# Replacing residues in a minibinder against a tyrosine phosphatase domain protein

The target was a protein annotated as containing a tyrosine-specific protein phosphatase domain, and the sequence used may represent just one domain of it.

Target sequence: MGGAYLGALQLTGNFNTVVAGEFYRSGQLSPAQIADYVQTYGIKTIINLRGDNTGRAWYDAELVEANRLNVAHLNFGISARRELTATKAAELIALMKDAKKPILIHCQAGADRSGLASALYLAAIKNSAEAEAEAQLSIRYGHFSLPFIAEYAMDRTLKALEPSIGYSRSQSTPEAGEETASTRKKKLKH

Starting minibinder, 89 residues: MSERLRIKLSDDYILYITKLGLQLTNVRKPSGEGMTITLSPIVLVEYLKDHGVSLEDVRKALKKGYKKTKSKYQKESIKAALKVIKKAL

Co-folded model of the target and the binder:
């Protein structure tokens, strides 16, 4: 059943490769996990989607570990239960574009906020096919795309941004090889 | 309650010396929403150099901050950053 799989995600901190050598996603990691993943994948920047939590044990430990490992640490607090405005989403995209790679982006569970950020990275920065970006918000990572739960705000955010990131033209007749066409049009947008 | 030291490094950058690390804020961006970066001394100097901030000006600002503070941890943090700048100059 799905419980064993979700439990395995917790054991690894829900760490996943989004773009090898560039962008990784996770839930909240222990100091030991931060050290392991930073050293294994050469992480240069951590983006904390839980925001500034100075004084909380997990946050203070994360900063100490990032400092010890010479990893830049950035806060970009967002809610898993509320849509991002276009302005806020553009700020997140700019932050991810400008940050030194590889990036590790994380939230608490690694499913919802990390999924949205990963989708935006693929869509707006890597110019990936829409299906690839949308897959970052999936049960594979513990995200449930169910309209009646609050975390569907992440799915709504991505859908609301699709016209501005160029996906509307690639939507009419998707195919397995469409990523090259739609990706290039989005990047070269007129 | 002044548990952090504020040092103006340039027209664009303010450094805060905190117990959790060196925190760099770009004054052209809102603080606290991805516009404040926590850095080790090594990464701080690399970042400032990459963003065109004069390391000699940073050195002077840090020395001034060193003289102003009585805090042991703030002095040690500034000393660590000055050591890195010395190697980079």
């Amino acid at each position: 059943m799905g419980g064993a799989y979700l439990g395995a995600l917790q054991l690894t901190g829900n760490f996943n490769t989004v773009v090898a050598g560039e962008f990784y996603r996770s839930g909240q990691l222990s100091p030991a996990q931060i050290a392991d993943y930073v050293q294994t994948y050469g992480i240069k920047t951590i983006i904390n989607l839980r925001g500034d939590n100075t004084g909380r044990a997990w946050y203070d430990a994360e900063l100490v570990e990032a400092n010890r490992l010479n990893v830049a640490h950035l806060n970009f607090g967002i809610s898993a239960r509320r849509e991002l405005t276009a302005t806020k989403a553009a700020e997140l995209i700019a932050l991810m574009k400008d940050a030194k790679k590889p990036i590790l982006i994380h939230c608490q569970a690694g499913a919802d906020r990390s999924g949205l950020a990963s989708a935006l990275y693929l869509a707006a920065i890597k110019n990936s096919a829409e299906a690839e970006a949308e897959a970052q918000l999936s049960i594979r990572y513990g995200h449930f795309s169910l309209p009646f739960i609050a975390e569907y705000a992440m799915d709504r955010t991505l859908k609301a941004l699709e016209p501005s990131i160029g996906y509307s033209r690639s939507q009419s007749t998707p195919e397995a090889g469409e990523e090259t066409a739609s990706t290039r049009k989005k990047k070269l947008k007129h | 309650m002044s548990e952090r030291l504020r040092i103006k490094l340039s027209d664009d950058y303010i450094l805060y010396i905190t117990k959790l690390g060196l925190q760099l804020t770009n004054v052209r961006k809102p603080s606290g929403e991805g516009m404040t970066i926590t850095l080790s001394p090594i990464v701080l100097v690399e970042y400032l150099k990459d963003h065109g901030v004069s390391l000699e000006d940073v050195r002077k600002a840090l020395k001034k901050g060193y003289k102003k503070t009585k805090s042991k941890y703030q002095k040690e943090s500034i000393k660590a950053a000055l050591k890195v700048i010395k190697k980079a100059l």

The site centered on a target strand running from A72 to N75, flanked by the loop residues N70, V71 and F76. Helical parts of the target contributed D60, L63 and N67, as well as K88, E91 and L95. All structures and binding effects described here were computed, and none was measured.

In the starting model, the binder's fourth strand lay along the target strand. Backbone hydrogen bonds joined binder T38 to target H73 and binder G34, in the preceding loop, to target N75, while binder L20 rested against target D60 and L63. Each design was made from, and compared with, the best sequence so far, called the template.

## Design 1: E33→S/V43→L

Binder E33, in the loop before the fourth strand, only grazed target N75, F76, G77 and K88. Binder V43, in the first helix, rested against target N70. Replacing them with serine and leucine decreased predicted affinity, and the starting sequence remained the template.

The leucine reached target N70, V71 and A72, while the serine just brushed target K88. The backbone bond to target N75 moved from binder G34 to T36, binder M35 met target L95, and binder S40 lost its packing against target N70. These shifts may have disturbed the strand pairing, but neither replacement could be blamed individually.

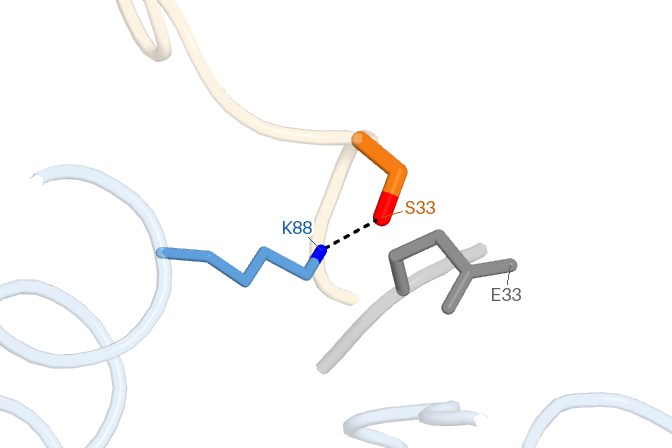
Binder E33→S near target K88, with the old binder laid onto the new pose, the old side chain in gray, the new one in orange and the target residue in blue. Throughout, dashed lines are the polar contacts of just the one model drawn; a bond that most other predictions lack is treated as absent in the text.

## Design 2: L39→S/H51→N

Binder L39, on the fourth strand, lay against target A72, whereas H51, in the binder's first helix, had no consistent partner on the target. The design with serine and asparagine outperformed the template in silico, and both replacements were carried forward.

The serine hydrogen-bonded to the backbone of target V71. Binder I37 and V43 both settled against target A72, although binder S40 lost its packing against target N70. A small hydroxyl side chain plausibly suited the exposed backbone and let its neighbors approach, but its effect was not separated from that of H51→N.

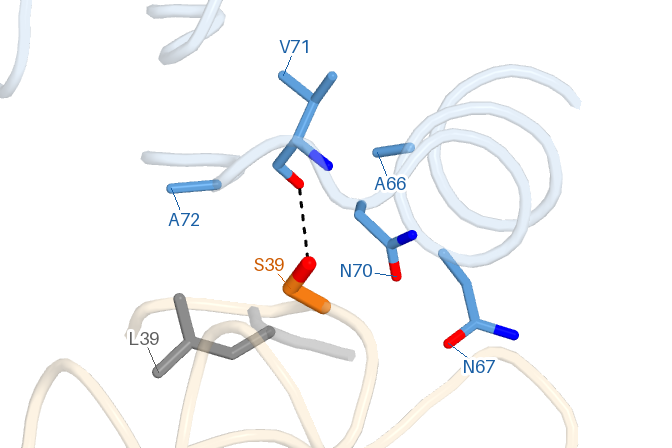
Binder L39→S with target A66, N67, N70, V71 and A72.

## Design 3: E33→S

In the new template, the binder's loop residue E33 leaned on target F76. Serine, this time introduced alone, increased predicted affinity and was retained.

It touched target F76 and E91 and formed hydrogen bonds with target K88 and E91. The backbone of binder G32 also gained a bond to target K88. Removing a negative charge near the target's glutamate may have let the loop move closer. This result cast suspicion on V43→L in Design 1, though the templates differed.

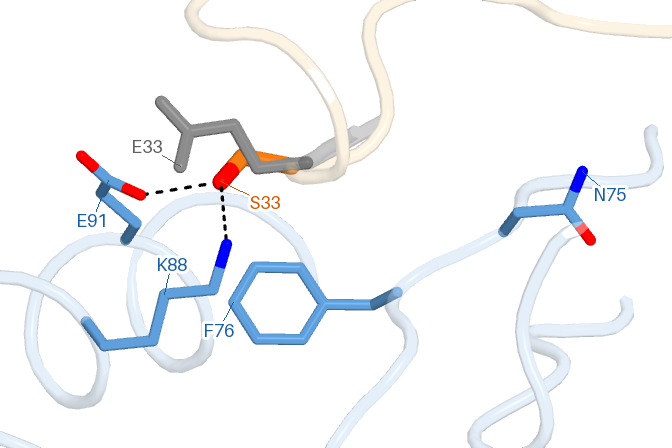
Binder E33→S with target N75, F76, K88 and E91.

## Design 4: M35→R

Binder M35, in the same loop, made no lasting contact with the target. Its replacement by arginine was computed to be favorable, and this design became the template.

The arginine found no steady partner either. Binder P30 lost contact with target E91, and binder S33 lost both its packing against target F76 and its bond to target K88. The contacts did not explain the gain.

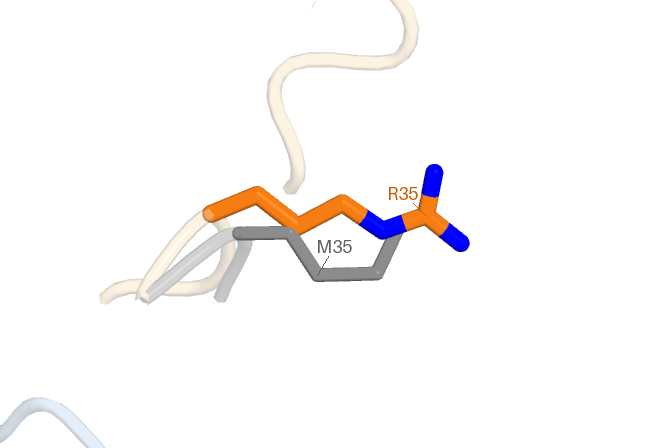
Binder M35→R, with no target residue close enough to be drawn.

## Design 5: I37→Q/V43→L

Binder I37, on the fourth strand, covered target A72 and L74, while binder V43 met target N70 and A72. With glutamine and leucine in their places, predicted affinity decreased sharply, and the template was kept.

The binder could not be placed reliably, so no new contacts could be read. A polar amide would probably match the nonpolar alanine and leucine of the target strand poorly, though the larger residue at binder position 43 may also have contributed.

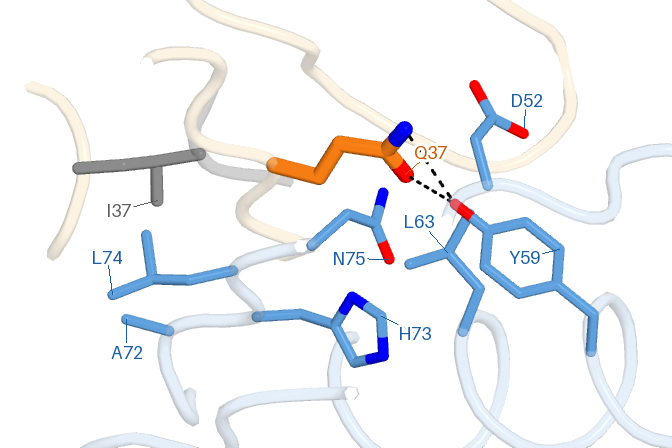
Binder I37→Q with nearby target residues including L63, A72, H73 and L74.

## Design 6: G34→P/V43→I

The backbone of binder G34 was bonded to that of target N75, and binder V43 sat against target N70 and A72. Introducing proline and isoleucine was expected to hurt greatly, and neither was adopted.

The proline made no steady target contact, binder G32 lost its bond to target K88, and the isoleucine retained only target N70. Proline lacks a backbone amide hydrogen and restricts loop shape, which could account for the missing bonds. Its share of the damage was not isolated.

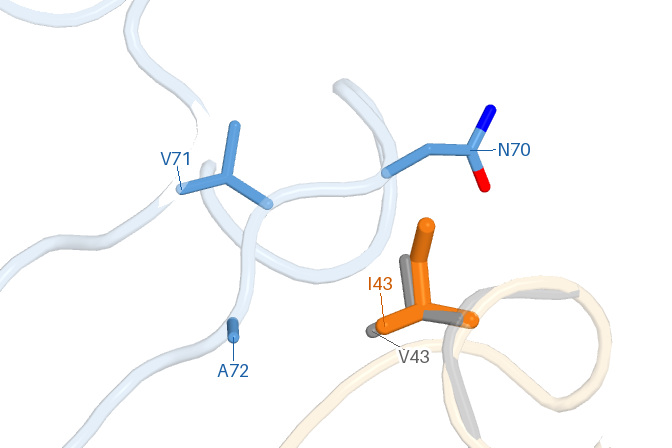
Binder V43→I with target N70, V71 and A72.

## Design 7: S39→P/S40→Q

Binder S39 was hydrogen-bonded to the backbone of target V71. Its loop neighbor S40 lay against target N67, bonded to it through the binder backbone, and also bonded to target N70. The proline and glutamine design underperformed in silico by a wide margin and was set aside.

No dependable binding arrangement emerged. Proline removed a hydroxyl and may have distorted the strand, while glutamine may have been too long for the space that serine occupied.

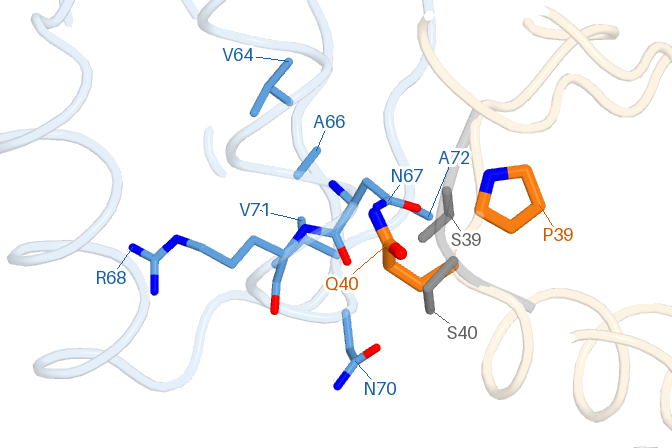
Binder S39→P/S40→Q laid onto the earlier design's pose, with target residues including N67, N70 and V71.

## Design 8: D57→N

Binder D57, in the second helix, had no stable contact with the target. Changing it to asparagine left predicted affinity essentially unchanged, and the template kept aspartate.

The asparagine likewise engaged nothing on the target, suggesting that this charge mattered little to the interface.

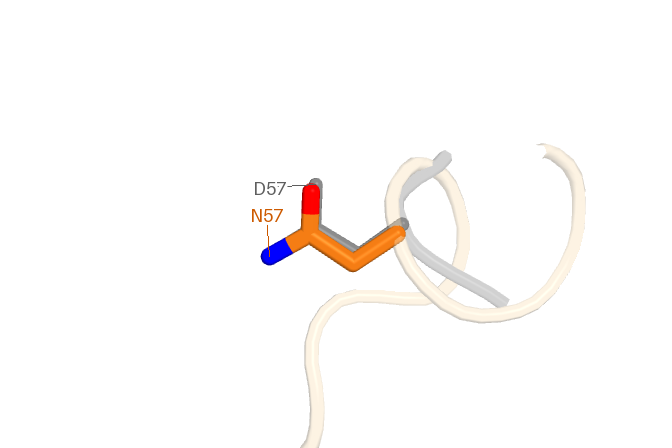
Binder D57→N, with no target residue near enough to appear.

## Design 9: T36→W

Binder T36, on the fourth strand, lightly brushed target H73, L74 and N75. Tryptophan here was computed to be strongly unfavorable and was not carried forward.

Despite its size, it only skimmed target H73 and L74, and neighboring binder I37 lost its packing against target L74. The bulky ring may have unsettled the strand without adding useful contact of its own.

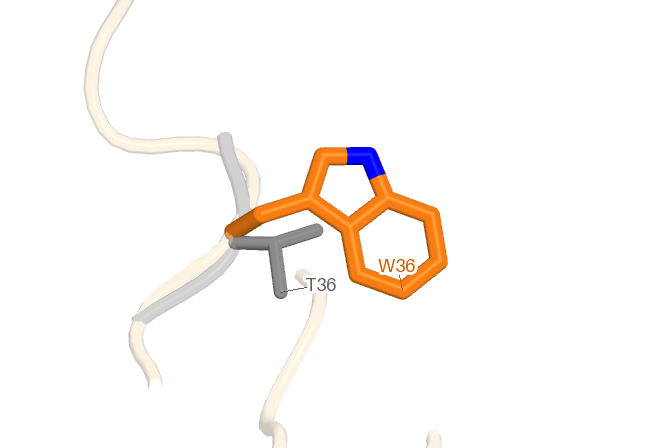
Binder T36→W, with no target residue within drawing range.

## Design 10: I37→W

Binder I37 spanned A72 and L74 on the target strand. Predicted affinity decreased steeply when tryptophan took its place, so isoleucine stayed.

The tryptophan reached target L74 but no longer rested on A72. Hydrophobicity alone seemed insufficient: taken with the earlier glutamine design, the result suggested that this patch preferred a nonpolar side chain of moderate size.

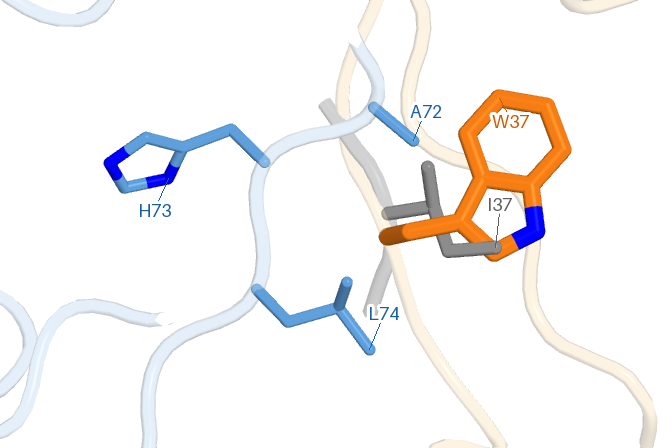
Binder I37→W with target A72, H73 and L74.

## Design 11: V43→S

From the binder's first helix, V43 pressed against target N70 and A72. The serine replacement was expected to hurt substantially, leaving the template as it was.

The serine made only glancing contact with target N70, V71 and A72. Binder S33 regained contact with target F76 and bonds to target K88 and E91, but these did not compensate. Valine's compact nonpolar shape probably fitted best here, since the larger leucine and isoleucine had also appeared only in losing designs, albeit alongside other replacements.

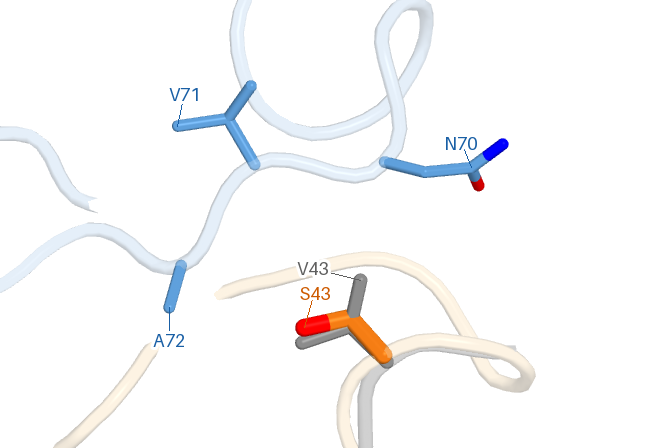
Binder V43→S with target N70, V71 and A72.

## Design 12: G34→M

The binder's loop residue G34 paired with target N75, backbone to backbone. With methionine there, the design underperformed in silico and was dropped.

The new side chain reached target L95, but the bond to target N75 disappeared, as did that between binder G32 and target K88. The proline design had lost the same bonds, suggesting that glycine allowed a loop shape that larger residues could not easily adopt.

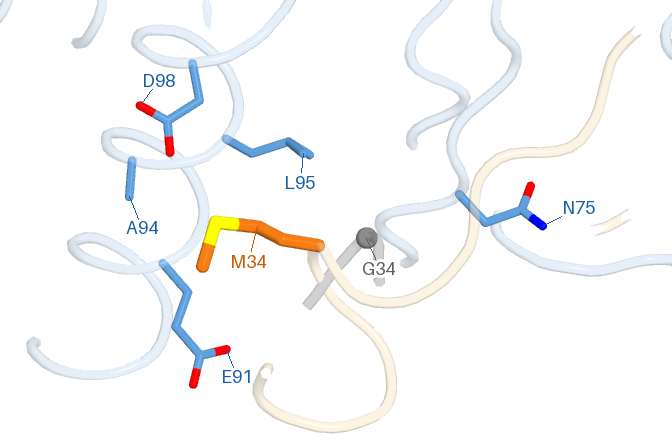
Binder G34→M with target N75, E91, A94, L95 and D98.

## Design 13: G21→L/S39→F

Binder G21, on the third strand, scarcely reached target N67, while binder S39 bonded to the backbone of target V71. Leucine and phenylalanine together were computed to be highly unfavorable, and the template stood.

The modelled placement was too uncertain to assign contacts. Phenylalanine could not reproduce serine's side-chain hydrogen bond, and either enlarged residue might have crowded the interface.

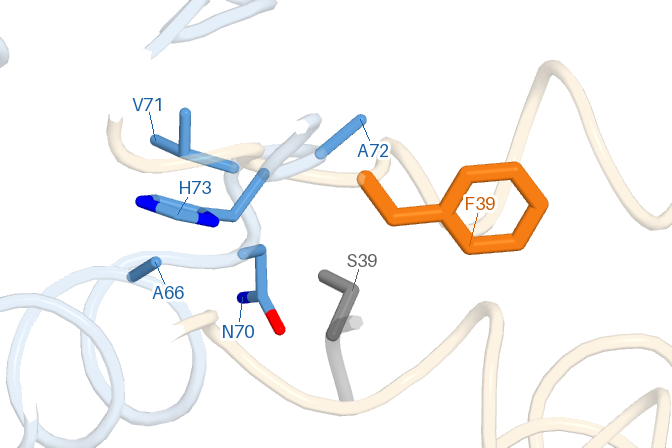
Binder S39→F laid onto the earlier design's pose, with target A66, N70, V71, A72 and H73.

## Design 14: S40→K

Binder S40, just past the fourth strand, engaged both N67 and N70 of the target. Lysine brought a large decrease in predicted affinity, so serine was retained.

The lysine preserved the backbone bond and packing with target N67 but lost the hydrogen bond to target N70. Binder V43 also lost its hold on target A72. As the glutamine design had hinted, a short polar side chain seemed to suit this position better than a long one.

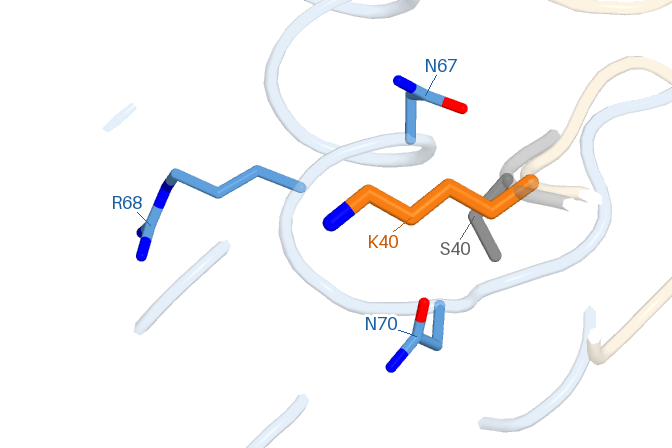
Binder S40→K with target N67, R68 and N70.

## Design 15: N51→R

Binder N51, introduced earlier into the first helix, had no persistent target contact. Arginine performed about as well in silico and was not adopted.

It grazed target D98, and binder S33 gained packing against target E91. The opposite charges of arginine and aspartate apparently met too loosely to matter.

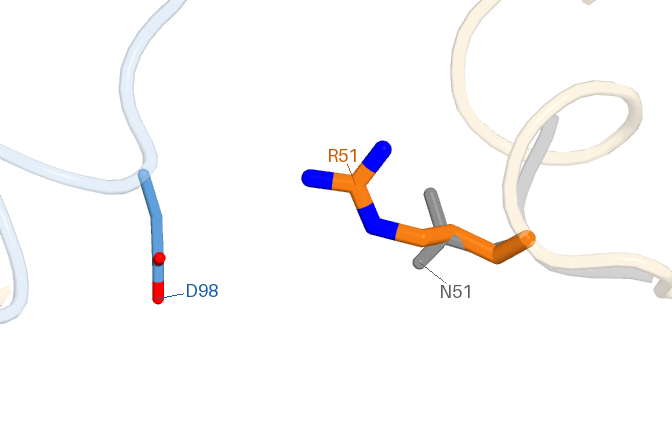
Binder N51→R with target D98.

## The final design: E33→S/M35→R/L39→S/H51→N

Design 4 was the best overall. It far outperformed the starting minibinder in silico, and its interface was predicted with confidence.

Final sequence: MSERLRIKLSDDYILYITKLGLQLTNVRKPSGSGRTITSSPIVLVEYLKDNGVSLEDVRKALKKGYKKTKSKYQKESIKAALKVIKKAL

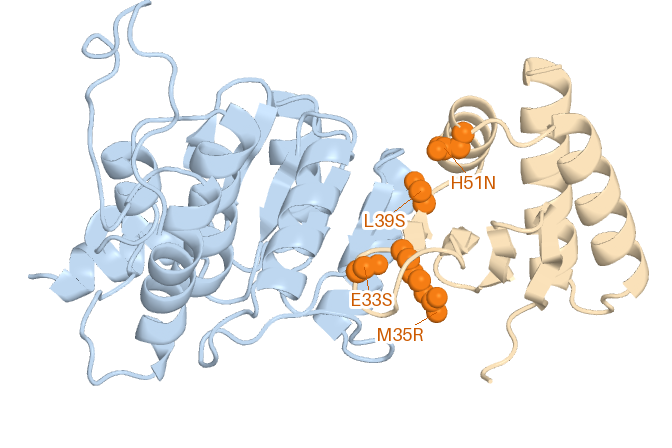
The whole final complex, with the target in pale blue, the binder in pale orange and the side chains that differ from the start as orange spheres.

## What this target wanted from a binder

The predictions favored backbone pairing with the target strand, through binder T38 to target H73 and binder G34 to target N75, supported by a bond from binder G32 to target K88. Binder L20 covered target D60 and L63, and binder T38 also touched L63, although neither binder residue was varied.

Around that pairing, the models favored compact nonpolar side chains: isoleucine at binder position 37 over target A72 and L74, and valine at position 43 against target N70 and A72. They favored small hydroxyl side chains at binder positions 39 and 40, bonding to the backbone of target V71 and to target N70, respectively. In the binder loop, serine at 33 and arginine at 35 were expected to help, though neither held a steady contact in the final model. The single replacements at binder positions 51 and 57 made little difference.

The predictions argued against replacing binder G34, placing tryptophan at 36 or 37, lengthening the side chain at 40, or shrinking 43 to serine. Proline or phenylalanine at 39 and glutamine at 37 also looked worth avoiding, although each was tried only with a second replacement.